Changes to a nanobody against the bacterial tRNA(fMet)-specific endonuclease VapC

Target, VapC: MQRYLLDTNAIIYLIGGRLAGPLPAGRYSFSVISEIELLSFPGLSAEDDQKITELLALLDRVELTQAVRFEAITLRKQKRFKLPDAIIAASAINRNATLFTNDQAFYVTSGLTVQPLKLISPS

Starting nanobody, numbered sequentially along the chain: QVQLQESGGGLVQAGGSLRLSCAASGTLSGILQMGWYRQAPGKEREFVAAINGGGILSYADSVKGRFTISRDNAKNTVYLQMNSLKPEDTAVYYCAVSFVRRGSGEILAYWGQGTQVTVSS

This is the structural model for those sequences.
Amino acid sequence: MQRYLLDTNAIIYLIGGRLAGPLPAGRYSFSVISEIELLSFPGLSAEDDQKITELLALLDRVELTQAVRFEAITLRKQKRFKLPDAIIAASAINRNATLFTNDQAFYVTSGLTVQPLKLISPS
Amino acid sequence: QVQLQESGGGLVQAGGSLRLSCAASGTLSGILQMGWYRQAPGKEREFVAAINGGGILSYADSVKGRFTISRDNAKNTVYLQMNSLKPEDTAVYYCAVSFVRRGSGEILAYWGQGTQVTVSS
Repeated sequence: MQRYLLDTNAIIYLIGGRLAGPLPAGRYSFSVISEIELLSFPGLSAEDDQKITELLALLDRVELTQAVRFEAITLRKQKRFKLPDAIIAASAINRNATLFTNDQAFYVTSGLTVQPLKLISPS
Repeated sequence: QVQLQESGGGLVQAGGSLRLSCAASGTLSGILQMGWYRQAPGKEREFVAAINGGGILSYADSVKGRFTISRDNAKNTVYLQMNSLKPEDTAVYYCAVSFVRRGSGEILAYWGQGTQVTVSS
């Protein structure tokens, strides 16, 4: 069964109805860093907080374990990742998961498989 | 196991209206999105409209203002009201649903068999 990890923006697009097609079948996870980023967003409404919390409860959380930390350190030595991005990439590598992201920063990363999201065109 | 039953397609003159229905049978929980897609001969399948689990509506630019998606949660049914139809709307219309299997991070997606919509000038 295919494993996927959603980056922070992928979760936003899913909740916001911005995806142009259904996600492929598979096992889905997210990094604890994405959870922090989403739930700490300035001006987050109680309604949006609940939508994020309910969606994340359905998916697998990747914690910031020793293995994830060591992988994130390795990635930052090899490439200039922002710290949250390094942890997200490390989380995907740790789960042997394809990272769903439209951020080009991830696309030339050793040991990481990435796939873009098809978005509905802006009006 | 989920089955989708589409209905409401047919032949209509330009400027007319049709209402498509897609009923999902079986046990559904954790619905992420229900929506409509269409494929004209020789073209790729394209997004038309969707409603997500949180009730957010999304439309392709080509149908905004003319098509309306709605959902009856009690019946697990999604509707597409198509007004002001144009010959360019001629296509096979497919319903799709995606959801998370209870107790897991597993996402499943199902497609209907499609219903023909033909808009004559």

All structures and binding outcomes described here were predicted by computation, and none was measured.

1. The first step, p.Gly54Gln in CDR2, came out level in the prediction with the starting design, which remained the reference. Glycine had only grazed target Lys51, whereas glutamine rested against it, and binder Asn52 gained a hydrogen bond to the backbone of target Leu14. Neither addition brought a clear benefit.

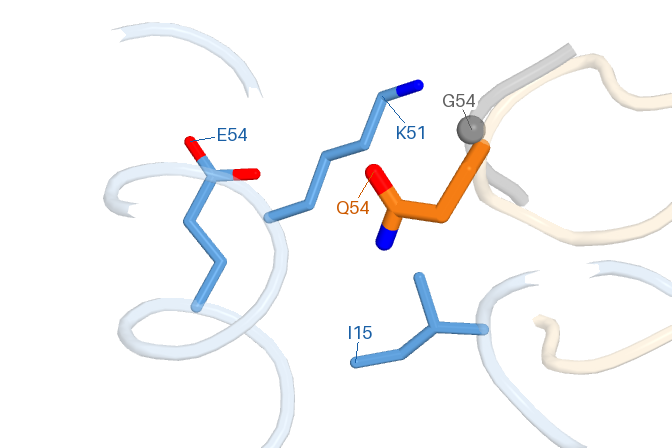
The p.Gly54Gln change beside target Ile15, Lys51 and Glu54, with the old side chain gray, the new one orange and target residues blue. Only one of the repeated predictions is pictured each time, with dashes for its possible hydrogen bonds; a bond that most other predictions lack is treated as absent in the text.

2. With p.Tyr59Phe in CDR2, the prediction hardly moved, and the reference stayed. Either ring only brushed target Ile120, so the tyrosine hydroxyl probably contributed little.

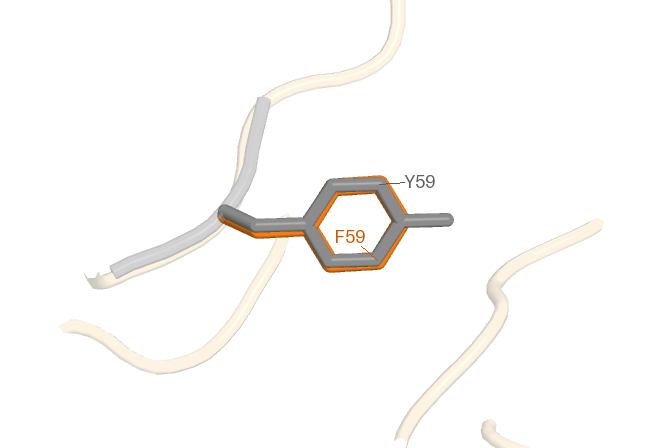
The p.Tyr59Phe change, with no target residue close enough to be drawn.

3. The CDR3 change p.Ile107Val came out ahead and became the reference. Like isoleucine, valine lay against target Tyr28 and formed a main-chain hydrogen bond with target Gly26. The bond from binder Asn52 to target Leu14 also appeared. The shorter, still beta-branched side chain may have fitted more comfortably beside the target's strand.

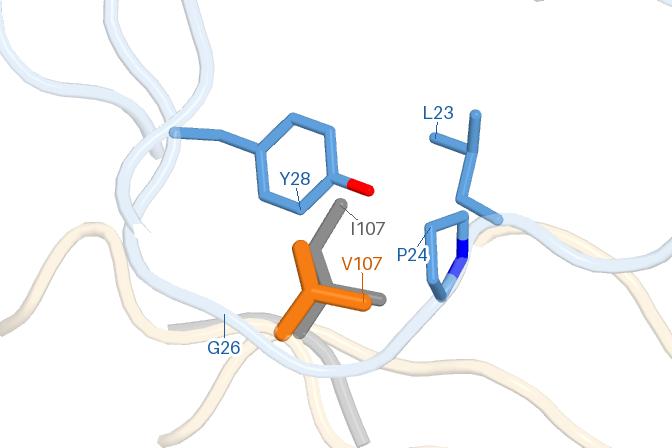
The p.Ile107Val change near target Leu23, Pro24, Gly26 and Tyr28.

4. The prediction put p.Ser98Val, in CDR3, behind the reference. Serine had skimmed target Pro22 and Leu23, while valine pressed against Pro22. Binder Gly105 gained a backbone bond with target Leu58, but binder Asn52 lost its bond to target Leu14. Closer nonpolar contact apparently did not repay the loss of serine.

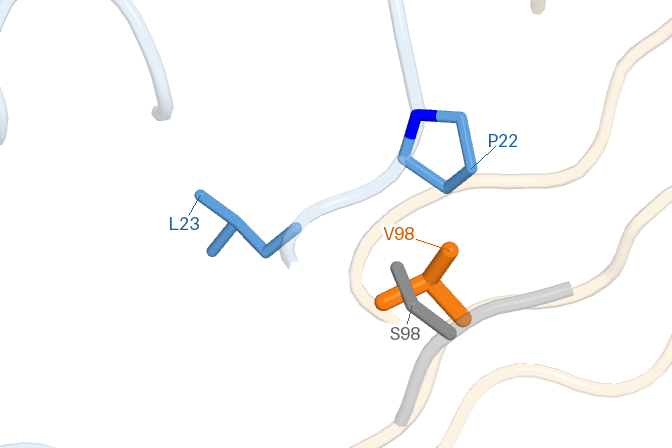
The p.Ser98Val change beside target Pro22 and Leu23.

5. At the same position, p.Ser98Ala also fell behind. Alanine kept only faint contact with target Leu23, although binder Gln33 gained a bond to the backbone of target Leu19 and binder Ala109 met target Ala25. Since both a larger and a smaller nonpolar residue trailed, serine's hydroxyl may have mattered.

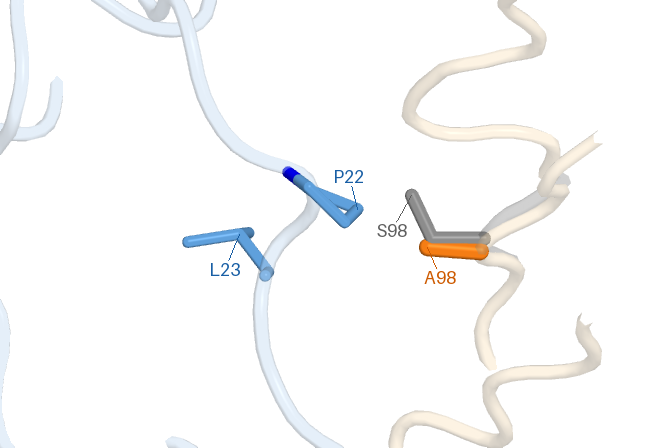
The p.Ser98Ala change beside target Pro22 and Leu23.

6. Next, p.Ser104Pro in CDR3 came out ahead and was carried forward. Serine had scarcely reached target Leu58, whereas proline sat against target Asp60 and its backbone accepted a hydrogen bond from target Arg27. Binder Ala96 met target Pro22, and binder Ser98 and Gly105 bonded to the backbones of target Leu23 and Leu58, respectively. Proline's ring restricts the main chain and may have held the loop in a suitable shape.

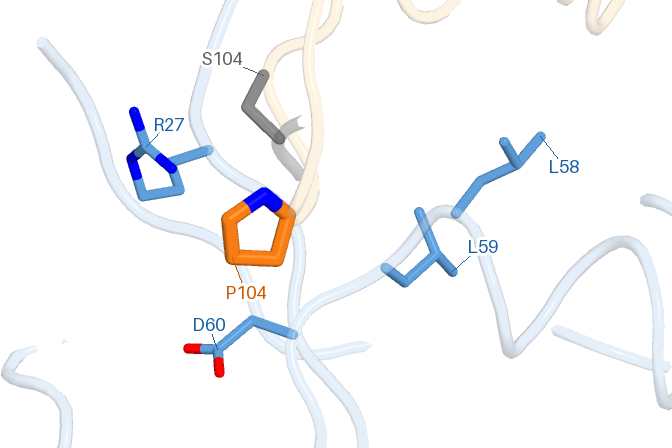
The p.Ser104Pro change among target Arg27, Leu58, Leu59 and Asp60.

7. The CDR3 pair p.Gly105Arg + p.Ala109Val finished behind. Glycine's backbone bonds with target Tyr28 and Leu58 gave way to glancing contacts, and binder position 109 shifted from target Pro24 to Pro22. Binder Leu32, Ala96 and Ser98 also lost contacts. The missing backbone bonds were a plausible cause, but neither change was tested alone.

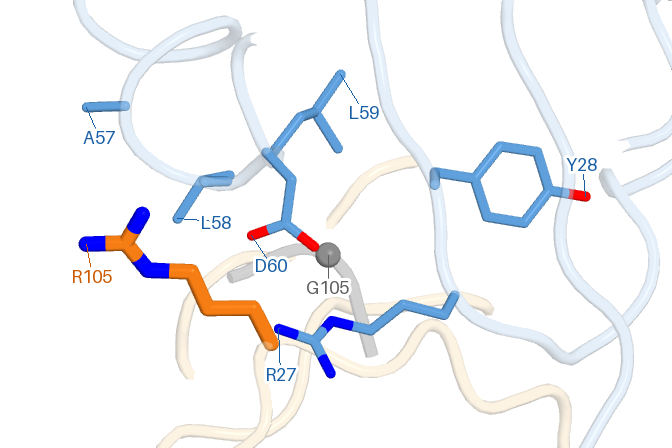
The p.Gly105Arg change near target Arg27, Tyr28, Leu58 and Asp60.

8. In CDR2, p.Ile56Val roughly tied with the reference and was not kept. Valine settled against target Gly16, where isoleucine had made only light contact in this comparison. Binder Ala96 and Ala109 lost their contacts with target Pro22 and Pro24, perhaps offsetting that gain.

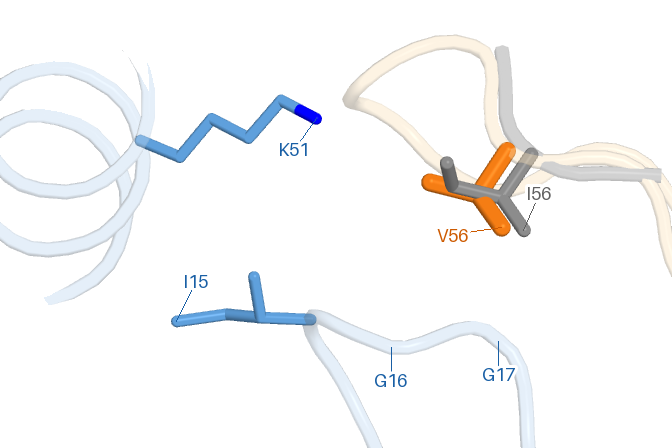
The p.Ile56Val change beside target Ile15, Gly16, Gly17 and Lys51.

9. Together, p.Gly30Asn + p.Ala109Arg, in CDR1 and CDR3, moved ahead in the prediction, and both joined the reference. Asparagine reached target Leu58, where glycine had made no lasting contact. Arginine kept alanine's contact with target Pro24, lay along target Pro22 and hydrogen-bonded to its backbone, a role suited to a long side chain with a polar tip. Either change, or both, could have supplied the gain.

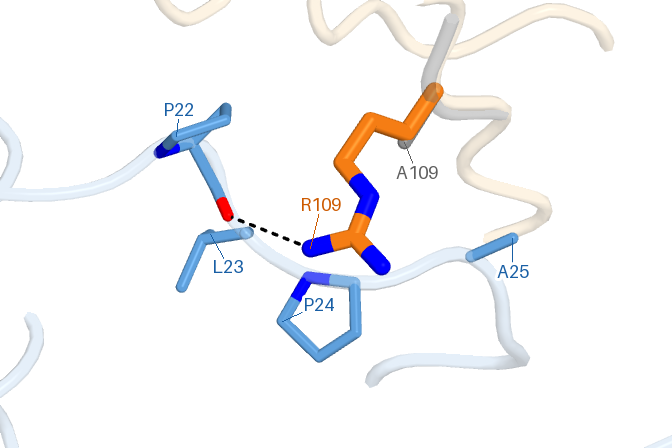
The p.Ala109Arg change along target Pro22, Leu23, Pro24 and Ala25.

10. With p.Ser98Asn + p.Val107Pro in CDR3, the design came out far behind. No reliable binding arrangement emerged, so the new contacts were unknown. Proline lacks an amide hydrogen and could have broken the backbone pairing that valine made with target Gly26, though asparagine may have contributed too.

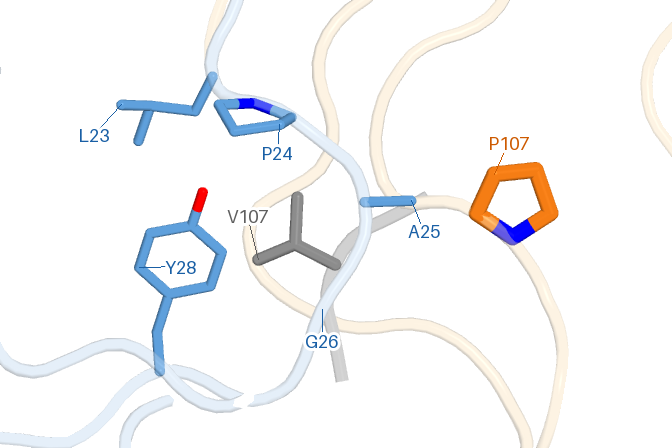
The p.Val107Pro change, laid onto the earlier design's pose, near target Pro24, Gly26 and Tyr28.

11. The charge reversal p.Glu106Lys in CDR3 landed behind the reference. Lysine kept glutamate's contact with target Met1 and added target Arg27, while binder Pro104 lost touch with target Asp60. Placing a positive charge beside that arginine was probably unfavorable.

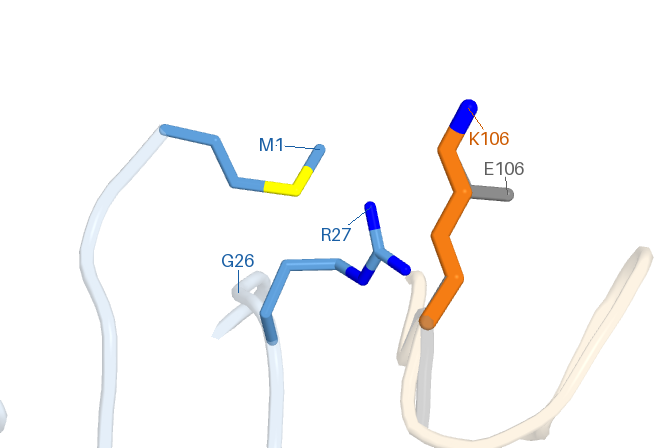
The p.Glu106Lys change beside target Met1, Gly26 and Arg27.

12. The prediction placed p.Ser58Leu, in CDR2, far behind. Serine had hydrogen-bonded to the backbone of target Gly17, but leucine could only lean on that residue and target Ile120. Binder Leu32 and Asn52 both lost their hold on target Leu14, suggesting that the added bulk disturbed the surrounding interface.

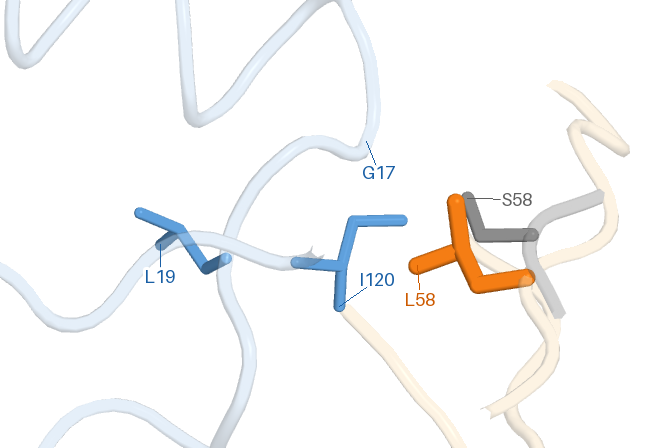
The p.Ser58Leu change near target Gly17, Leu19 and Ile120.

13. In CDR1, p.Leu32Tyr dropped far behind as well. Leucine had made a nonpolar contact with target Leu14, and the tyrosine variant could not be placed on the target with confidence. The larger, hydroxyl-bearing ring may not have fitted this leucine-rich patch.

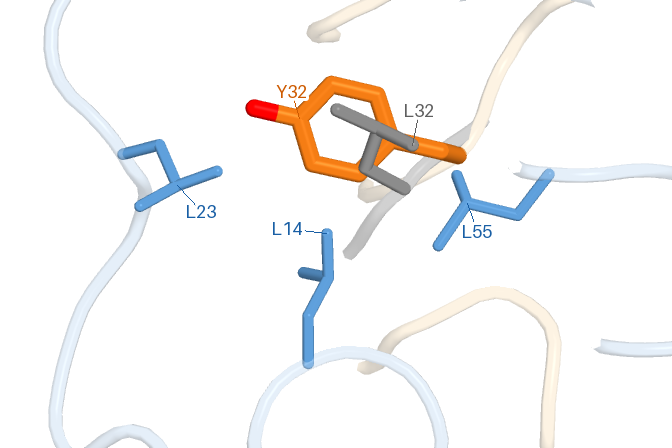
The p.Leu32Tyr change among target Leu14, Leu23 and Leu55.

14. Combining p.Gln33Ser + p.Ile56Leu, in CDR1 and CDR2, left the design behind. Serine gave up glutamine's light contacts with target Leu19, Gly21 and Pro22, while leucine met target Gly16 as isoleucine had. Binder Asn52 lost its bond to target Leu14. Shorter reach or altered branching could have been responsible, and this step did not separate them.

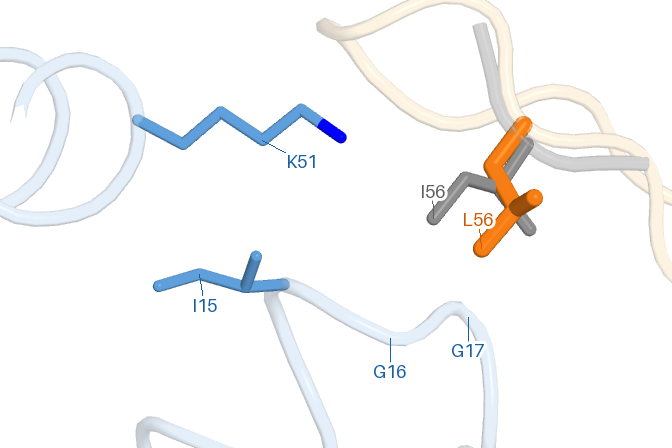
The p.Ile56Leu change beside target Ile15, Gly16, Gly17 and Lys51.

15. The CDR3 pair p.Ser98Met + p.Val107Ala came out far behind, and its modelled complex was too uncertain to interpret. Methionine may have crowded target Pro22 and Leu23, which serine had merely skimmed, or alanine may have been too short to replace valine against target Tyr28.

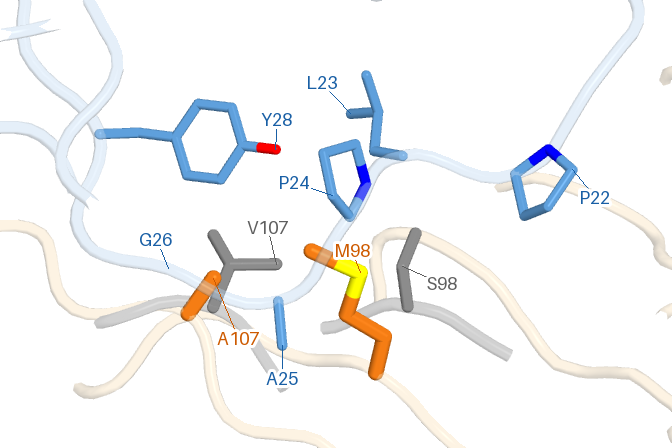
The p.Ser98Met + p.Val107Ala changes near target Pro22, Leu23, Gly26 and Tyr28.

16. With p.Gly105Gln in CDR3, the design ended behind the reference. Glutamine touched target Leu58 and bonded to its backbone, while its own backbone bonded to target Arg27. These contacts replaced glycine's main-chain pairing with target Tyr28 and Leu58, apparently a poor exchange, and binder Pro104 parted from target Asp60.

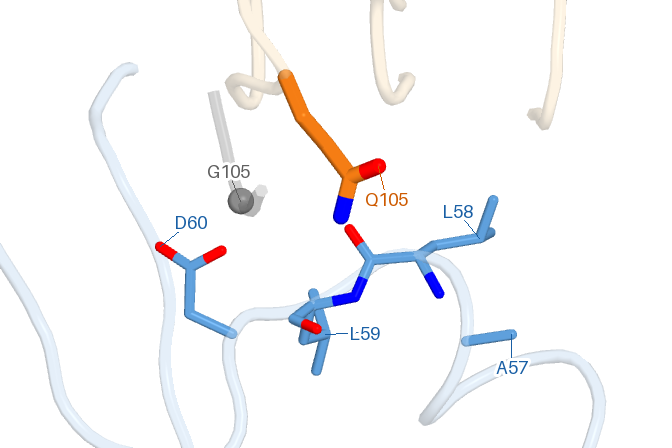
The p.Gly105Gln change, with the old binder laid onto the new pose, near target Ala57, Leu58, Leu59 and Asp60.

17. At the same position, p.Gly105Val fell far behind. Valine lost glycine's backbone bonds and only grazed target Arg27 and Leu58. Binder Leu32 and Pro104 also came away from target Leu14 and Asp60. The loop probably needed glycine's small size or backbone freedom, and valine's side chain, unlike glutamine's, could offer no hydrogen bond in return.

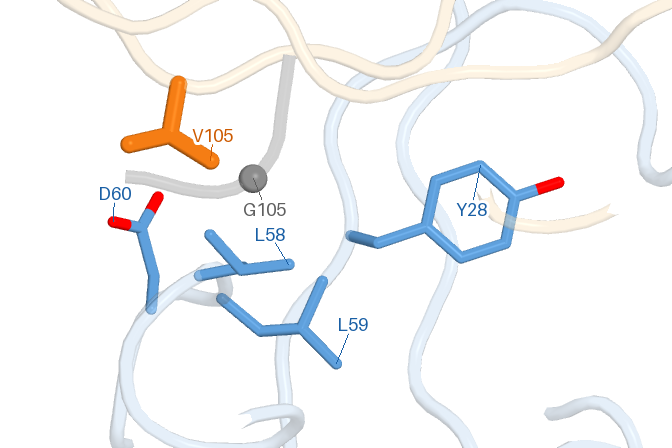
The p.Gly105Val change among target Tyr28, Leu58, Leu59 and Asp60.

18. The CDR3 change p.Val107Met came out far behind in the prediction. Valine had paired with target Gly26 and rested on target Tyr28, whereas methionine yielded no trustworthy complex. Given that valine had also beaten isoleucine, the site seemed to prefer a compact, beta-branched residue.

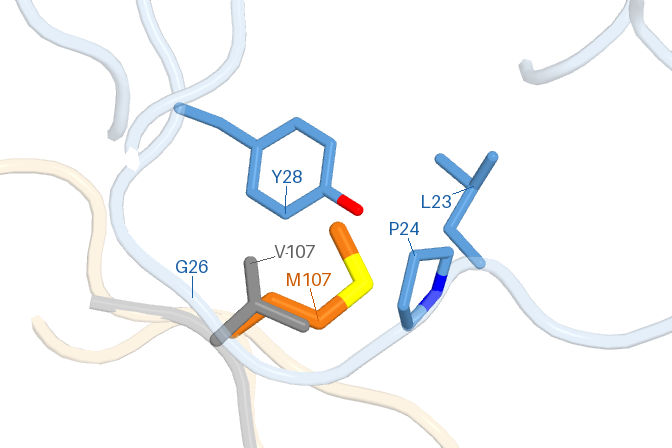
The p.Val107Met change near target Leu23, Pro24, Gly26 and Tyr28.

The best design overall was the reference from step 9, carrying p.Gly30Asn + p.Ser104Pro + p.Ile107Val + p.Ala109Arg. It came out far ahead of the starting nanobody in the prediction, with a confidently modelled interface.

Final nanobody: QVQLQESGGGLVQAGGSLRLSCAASGTLSNILQMGWYRQAPGKEREFVAAINGGGILSYADSVKGRFTISRDNAKNTVYLQMNSLKPEDTAVYYCAVSFVRRGPGEVLRYWGQGTQVTVSS

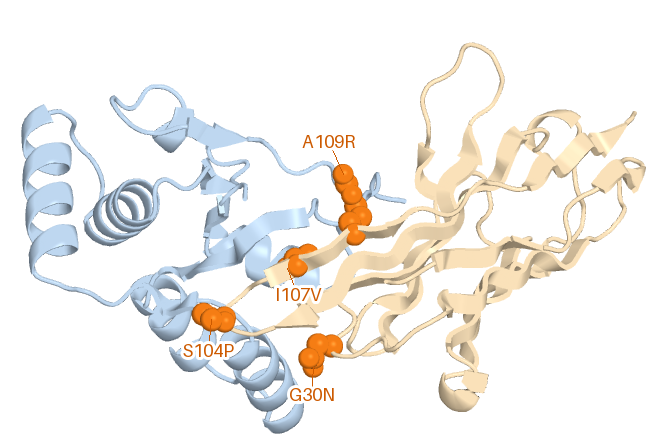
The whole final complex, with the target pale blue, the binder pale orange and side chains that differ from the start as orange spheres.

Against VapC, the predictions favored a binder that hydrogen-bonded to exposed target backbone and fitted closely around it. In CDR3, that meant a rigid Pro104 beside target Asp60, Gly105 paired with target Tyr28 and Leu58, and a compact Val107 at target Gly26 and Tyr28. Binder position 106 did better with glutamate than lysine, and position 98 did best with serine.

Along the target's stretch from Leu14 to Gly17, the favored binder supplied nonpolar Leu32 and Ile56, with Asn52 and Ser58 as small hydrogen-bonding partners for the backbone. Its framework aromatics Tyr37, Phe47 and Trp111, which were never varied, covered target Ala20 to Pro22. Binder Asn30 at target Leu58 and binder Arg109 at target Pro22 and Pro24 were supported only as a pair.

The predictions argued against any of the tested side chains at binder position 105, and against added bulk such as tyrosine at 32, leucine at 58 or methionine at 107. Extra side-chain contact was not predicted to make up for the backbone hydrogen bonds it displaced.